The starting design is a helical minibinder of 63 residues, modelled against a Rap1a immunity protein domain-containing protein from Rhizobiales bacterium GAS191. Nothing here was measured: structures and binding effects alike are computed predictions.

Target sequence: MKKALCAFFCLALASPIAAAQDIHSANYLLEGCRIVASGATPPDGQMFRATMCMGKLEAVVFFASSIDTPNRSCPPRGVPDSQVAKVVVAYLDQNPARLHQVFLGLAYEAVAKAWPCPAQ

Starting binder: MKTEKQKQIERLAKIVANKIKEDPEKYPFLESPGFEDALLFIIPGATKEDVEEIRRRTRELLK

The two are predicted to dock like this:
């Protein structure tokens, strides 16, 4: 098998123009989180991003008080997913230079800033 | 001899089990991708196998 033939064939097969997005970045998830924040049913084209955002925010709330400082947080009991999303979206909108970072890191920061735990 | 990661695995399994005992409707979260994503972020150097160990210990504590 010739390396040149394999490279030519791989380039022809890989001609998709669209760049791959990091599905764990805040850049990818922000638009899904806007839909969660609105409380609306996601449009078909946004179902995946909205569902991923909601699942990650539920995880952030689930572990909120169980992670170490500085990102430890105490959200209100029973806080709606849409309210958590509003907090996170506002934080992301205020930090456009960081949107390439991992979404979960920024989400934990946002929730910790919004709902700090009482002093021990 | 336990490592710091092993101590966190044991602690987090107890925390997760207690939260599910308090609210059994949260049991499906244990099996979700969101559970894995969160734990890989929380535990420095965690692997997917470490997350599965937390799940296994949690299910044992829920018996």
């Amino acid at each position: 098998m010739k390396k040149a033939l394999c490279a030519f064939f791989c380039l022809a097969l890989a001609s998709p123009i669209a760049a791959a997005q990091d599905i764990h970045s805040a850049n990818y998830l922000l638009e899904g989180c806007r839909i969660v924040a609105s409380g609306a049913t996601p449009p078909d084209g946004q179902m995946f991003r909205a569902t991923m955002c909601m699942g990650k925010l539920e995880a952030v709330v689930f572990f909120a008080s169980s992670i170490d400082t500085p990102n430890r947080s105490c959200p209100p009991r029973g806080v709606p997913d849409s309210q958590v999303a509003k907090v996170v979206v506002a934080y992301l909108d205020q930090n456009p230079a960081r949107l390439h970072q991992v979404f979960l890191g920024l989400a934990y920061e946002a929730v910790a800033k919004a709902w700090p735990c009482p002093a021990q | 001899m336990k490592t710091e990661k092993q101590k966190q695995i044991e602690r987090l399994a107890k925390i997760v089990a207690n939260k599910i005992k308090e609210d059994p409707e949260k049991y499906p979260f244990l099996e979700s991708p969101g559970f894995e994503d969160a734990l890989l972020f929380i535990i420095p150097g965690a692997t997917k196998e470490d997350v599965e160990e937390i799940r296994r210990r949690t299910r044992e504590l829920l018996k």

The binder's Val16, Phe29, Phe35, Ala38, Leu39 and Ile42 gather around target Phe63. Its first helix runs past target Phe62 and Ser66. From its third helix, Asp37 forms a salt bridge with target Lys56, and Phe41 lies against target Leu104, Gly105 and Tyr108. Every change is made to the template, meaning the best binder so far.

Is the effect on affinity of changing phenylalanine 29 to leucine, alanine 38 to valine and phenylalanine 41 to histidine positive, negative, or null?

Prediction: Strongly positive, and this design becomes the template. Where Ala38 meets only target Phe63, Val38 also reaches Ala59, Val60, Leu104 and Tyr108, suggesting that its branched side chain fills a hydrophobic hollow. Leu29 trades target Phe63 for Glu58, and His41 gives up target Gly105. No single change can claim the gain.

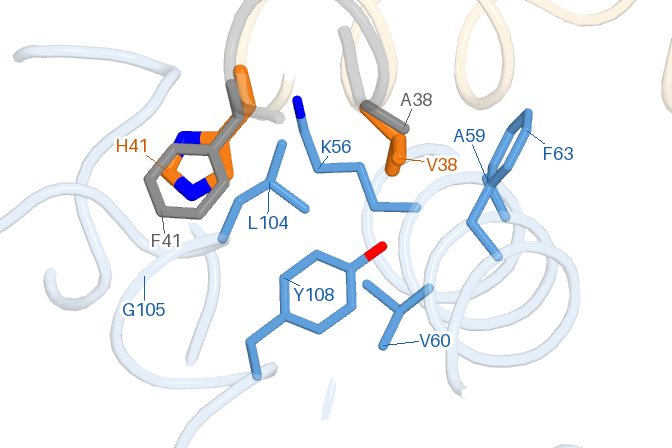
Alanine 38 to valine and phenylalanine 41 to histidine near target Phe63, Leu104 and Tyr108, with old side chains gray, new ones orange and target residues blue. Here and below, any dashes link polar atoms that lie close in one sampled model; the text goes by what most predictions agree on, which may be fewer bonds.

Would changing isoleucine 20 to methionine and lysine 26 to tyrosine compromise the binder's hold?

Prediction: Yes, it likely would, so the template stays. Met20 makes fuller contact with target Phe62, and Tyr26 meets that ring as the lysine does. Binder Arg11, however, loses its hydrogen bond to the target's Ser66 backbone, which may offset any added packing.

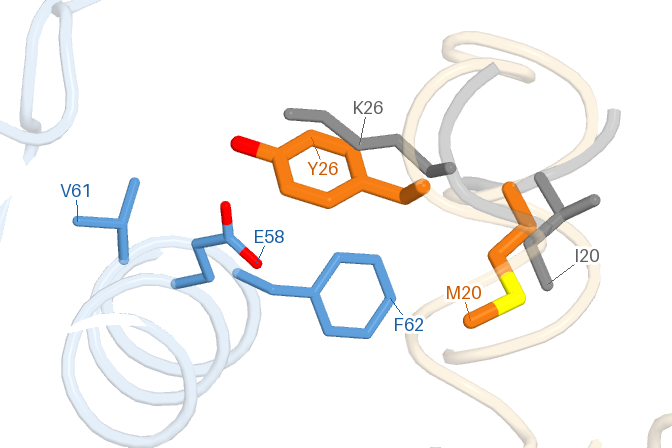
Lysine 26 to tyrosine and isoleucine 20 to methionine beside target Glu58, Val61 and Phe62.

Would you expect leucine 12 to tyrosine, aspartate 37 to tyrosine and valine 38 to glycine to help the binder engage?

Prediction: No, they should greatly hinder engagement. Gly38 only grazes the hollow that valine occupies, Tyr12 loses leucine's contact with target Phe63, and Tyr37 rests against target His24 and Lys56 without the salt bridge. Lost packing and lost charge pairing may both contribute.

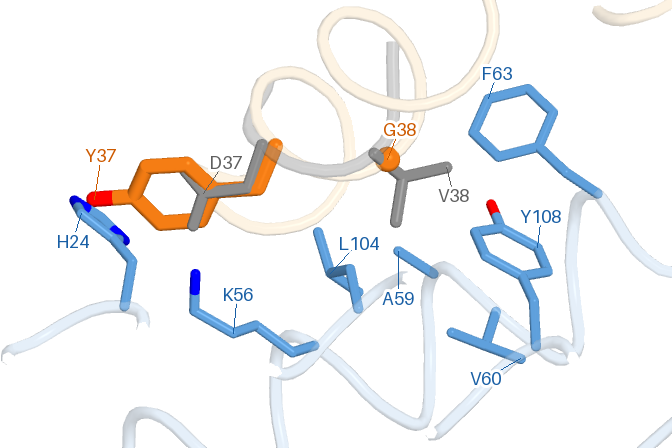
Valine 38 to glycine and aspartate 37 to tyrosine near target His24, Lys56 and Phe63.

So if I change isoleucine 15 to proline, lysine 26 to glycine and phenylalanine 35 to methionine, does binding go down?

Prediction: Yes, it drops sharply. Pro15 and Met35 keep the old contacts, but Gly26 scarcely reaches target Phe62. Binder Arg11 and Lys19 lose their hydrogen bonds to the target backbone, and Leu12 leaves target Phe63, perhaps because proline distorts the first helix.

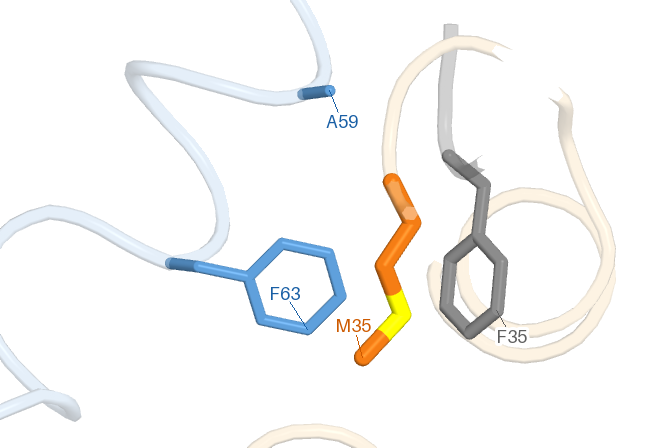
Phenylalanine 35 to methionine beside target Ala59 and Phe63.

Is the effect of isoleucine 15 to valine with leucine 61 to methionine positive, negative, or null?

Prediction: Positive, and both changes enter the template. The smaller Val15 still touches target Ser66, while binder position 61 has no lasting target contact before or after. Binder Lys19 loses its hydrogen bond to the target backbone, so the contacts do not explain the gain.

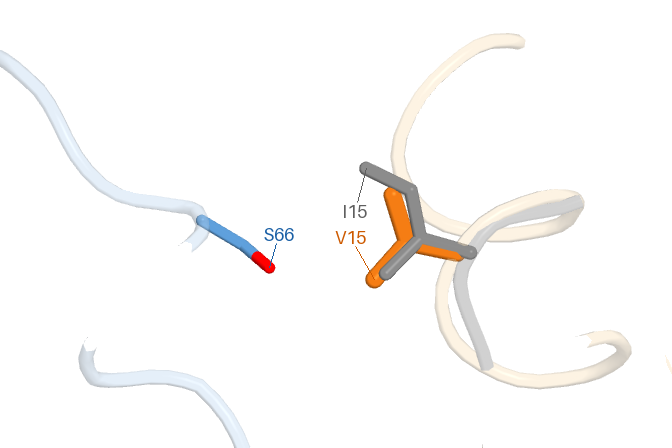
Isoleucine 15 to valine beside target Ser66.

Would asparagine 18 to aspartate and threonine 47 to isoleucine loosen the hold?

Prediction: Unlikely; the hold probably stays about the same, and the template is kept. Neither position, one in the first helix and one in a loop, engages the target consistently in either design.

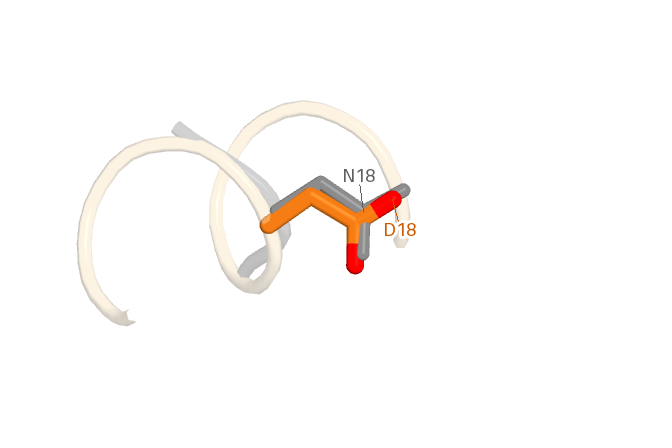
Asparagine 18 to aspartate, with no target residue close enough to draw.

Should glycine 34 to alanine, valine 38 to alanine and histidine 41 to glutamate help engagement?

Prediction: No, they should hinder it. Ala34 settles against target Gly55 and Lys56, and Glu41 adds target Gly105. Ala38 gains a backbone hydrogen bond to target Tyr108 but stops packing against Val60, Leu104 and Tyr108. Binder Leu12 and Val16 also leave target Phe63, so thinner hydrophobic packing is a plausible cause.

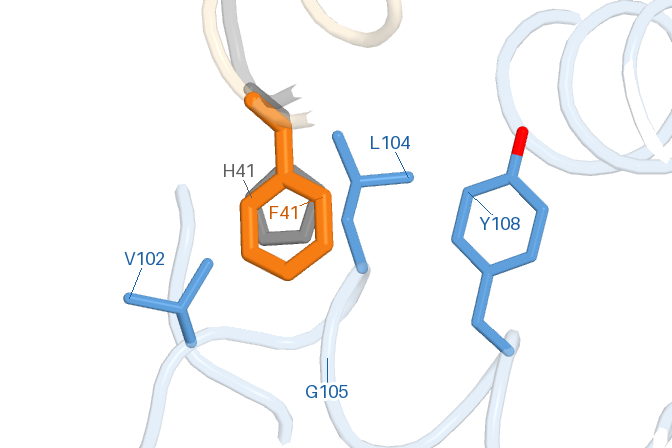
Histidine 41 to phenylalanine, from the separate design considered next, near target Val102, Leu104, Gly105 and Tyr108.

If I instead change lysine 19 to tryptophan and histidine 41 to phenylalanine, does binding go down?

Prediction: Yes, it drops steeply. Trp19 stays against target Phe62 and Phe41 regains target Gly105, but binder Lys26 loses target Phe62 and Leu29 loses target Ala59. The bulkier rings may be displacing their neighbours.

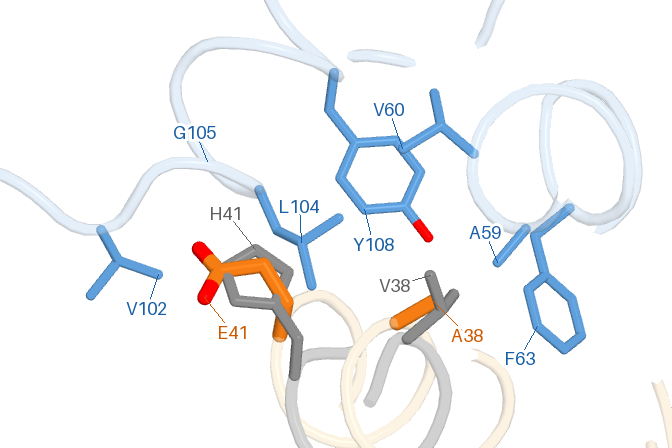
Valine 38 to alanine and histidine 41 to glutamate, from the preceding design, near target Phe63, Leu104 and Tyr108.

Is the effect on affinity of leucine 12 to histidine, isoleucine 20 to alanine and leucine 39 to proline positive, negative, or null?

Prediction: Strongly negative. Both leucines touch target Phe63 in the template, while Ile20 skims target Phe62. The new design cannot be placed reliably, so its contacts are unknown. A polar ring at a hydrophobic site and a proline within the third helix could each be disruptive.

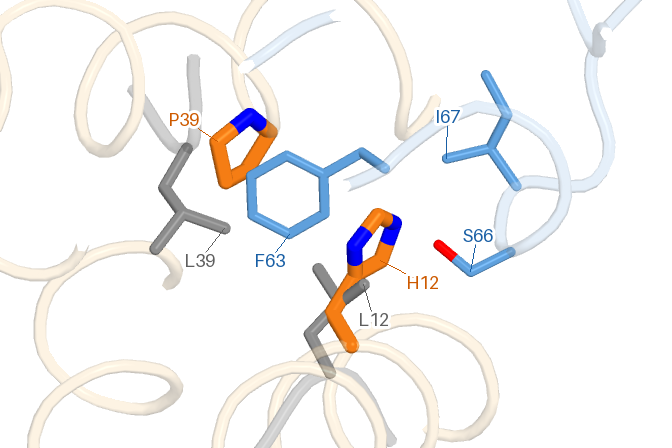
Leucine 12 to histidine and leucine 39 to proline, with target Phe63, Ser66 and Ile67.

Would valine 15 to isoleucine, glycine 34 to proline and valine 38 to alanine compromise the hold?

Prediction: Yes, probably. Ile15 keeps target Ser66, and Pro34 sits more fully against target Gly55 and Lys56. Ala38, though, retains only target Phe63, again suggesting that a methyl group is too small for the hollow.

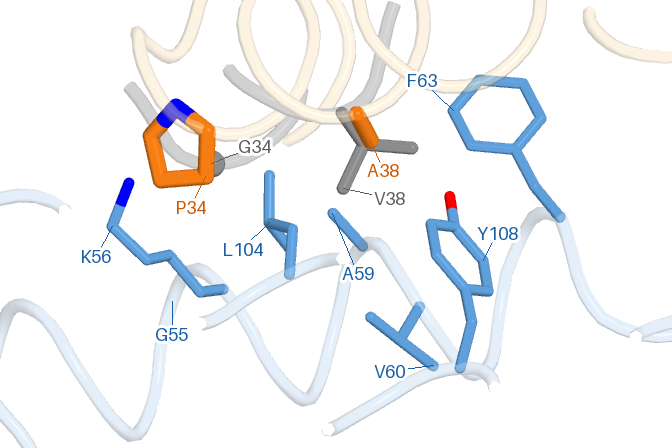
Valine 38 to alanine and glycine 34 to proline near target Gly55, Lys56 and Phe63.

Would you expect leucine 29 to phenylalanine and isoleucine 42 to leucine to help?

Prediction: No, they should hinder engagement severely. Phe29 shifts from target Glu58 back to Phe63, and Leu42 keeps isoleucine's partners, target Phe63, Ile67 and Tyr108. Binder Val38 loses target Val60, hinting that the altered shapes keep it from seating fully.

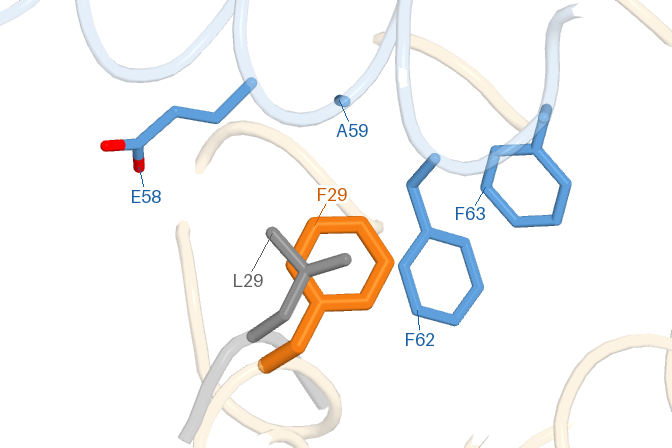
Leucine 29 to phenylalanine beside target Glu58, Ala59, Phe62 and Phe63.

So if I change valine 16 to serine, glutamate 22 to arginine and glutamate 36 to alanine, does binding go down?

Prediction: No, it goes up, and this design becomes the template. Ser16 keeps target Phe62 but releases Phe63. Binder Ile20 now rests against Phe62 as Lys26 leaves it, and Lys19 regains its hydrogen bond to that residue's backbone. Arg22 newly meets target Arg77 despite their like charges, and position 36 stays off the interface. The smaller serine may let the first helix settle differently, though its effect is not isolated.

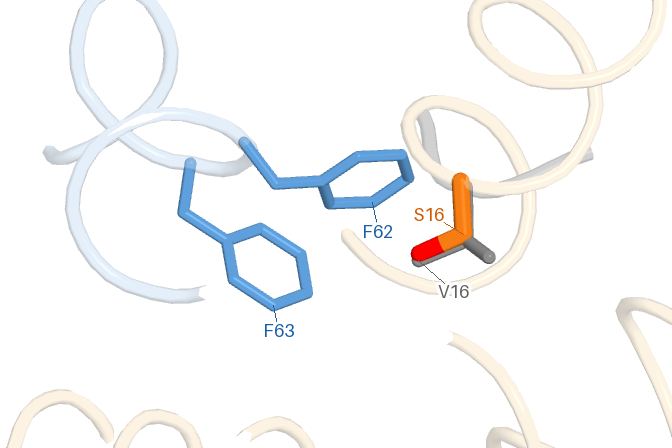
Valine 16 to serine beside target Phe62 and Phe63.

Is the effect of glutamine 8 to tyrosine, arginine 11 to asparagine and valine 15 to histidine positive, negative, or null?

Prediction: Essentially null, so the template stands. At target Asp68, Tyr8 replaces a hydrogen bond with packing, and Asn11 replaces a salt bridge with a hydrogen bond. His15 bonds to the target's Phe62 backbone and touches Phe63, while binder Ile42 loses target Phe63 and Ile67. Gains and losses appear to cancel.

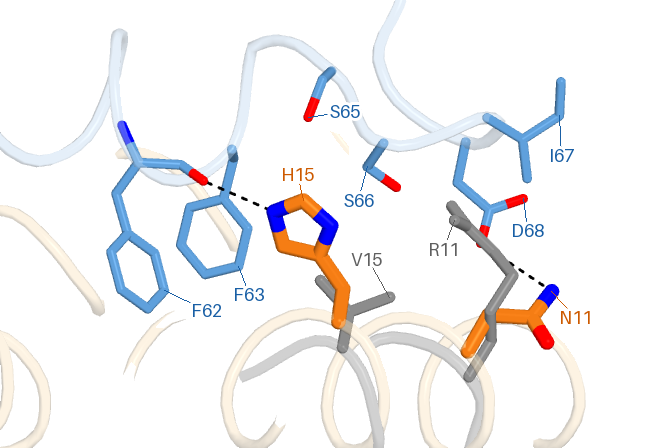
Valine 15 to histidine and arginine 11 to asparagine near target Phe62, Ser66 and Asp68.

Would leucine 12 to aspartate and leucine 39 to tyrosine weaken the hold?

Prediction: Yes, likely by a great deal. Both leucines that flank target Phe63 are gone, and no dependable binding arrangement emerges. Burying a charge is generally costly, and tyrosine may be too bulky here.

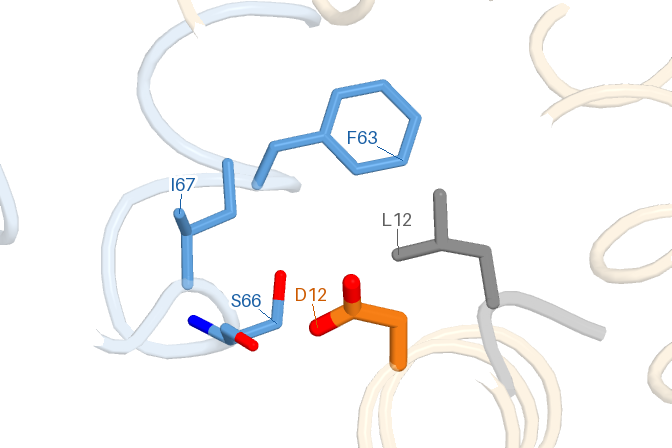
Leucine 12 to aspartate, with target Phe63, Ser66 and Ile67.

Should arginine 11 to lysine, lysine 19 to proline and leucine 39 to methionine help the binder engage?

Prediction: No, they should hinder it greatly. Lys11 keeps the charge but loses the salt bridge to target Asp68 and the hydrogen bond to Ser66. Pro19 still touches target Phe62, yet lacks lysine's hydrogen bonds to Phe62 and Ser65 and may bend the helix. Met39 remains against target Phe63.

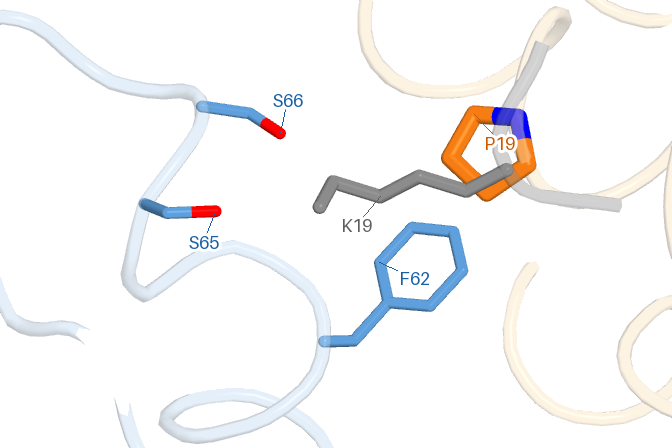
Lysine 19 to proline beside target Phe62, Ser65 and Ser66.

If I change serine 16 to lysine, isoleucine 20 to threonine and leucine 39 to phenylalanine, does binding go down?

Prediction: Yes, it drops a long way. In the template, Ser16 and Ile20 meet target Phe62, and Leu39 meets target Phe63. The new placement is too uncertain to read, but lysine and phenylalanine may overcrowd these sites.

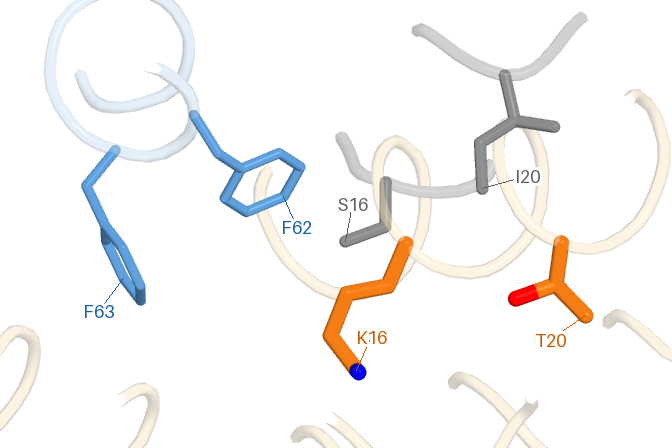
Serine 16 to lysine and isoleucine 20 to threonine, with target Phe62 and Phe63.

The best design overall is therefore the template carrying Val15, Ser16, Arg22, Leu29, Ala36, Val38, His41 and Met61. It is predicted to bind far better than the start, and its interface is modelled with confidence.

Final binder: MKTEKQKQIERLAKVSANKIKRDPEKYPLLESPGFADVLLHIIPGATKEDVEEIRRRTREMLK

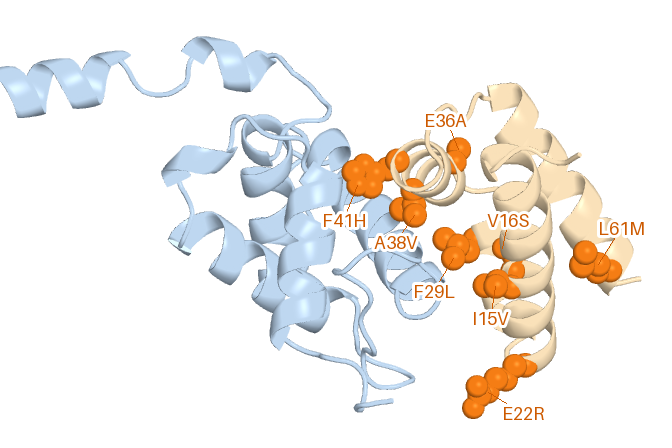
The whole final complex, with the target pale blue, the binder pale orange and side chains that differ from the start as orange spheres.

What does this target want from a binder? The predictions favor medium-sized hydrophobic side chains around its Phe62 and Phe63. On the binder, that means Val38 in the hollow beside target Phe63, Leu12, Leu39 and Ile42 joining Phe35 around that ring, and Ile20 and Leu29 against target Phe62. They also favor designs with a small residue at binder position 16 and with His41 against target Leu104 and Tyr108.

Around this core, the favored design pairs binder Asp37 with target Lys56, Lys19 with target Ser65 and the Phe62 backbone, and Gln8 and Arg11 with target Asp68, although the Asp68 pairing appears replaceable.

The predictions disfavor designs that shrink binder Val38, replace Leu12 or Leu39, restore phenylalanine at 29 or 41, or introduce proline into the contacting helices. Because the changes come in groups, each preference remains an inference.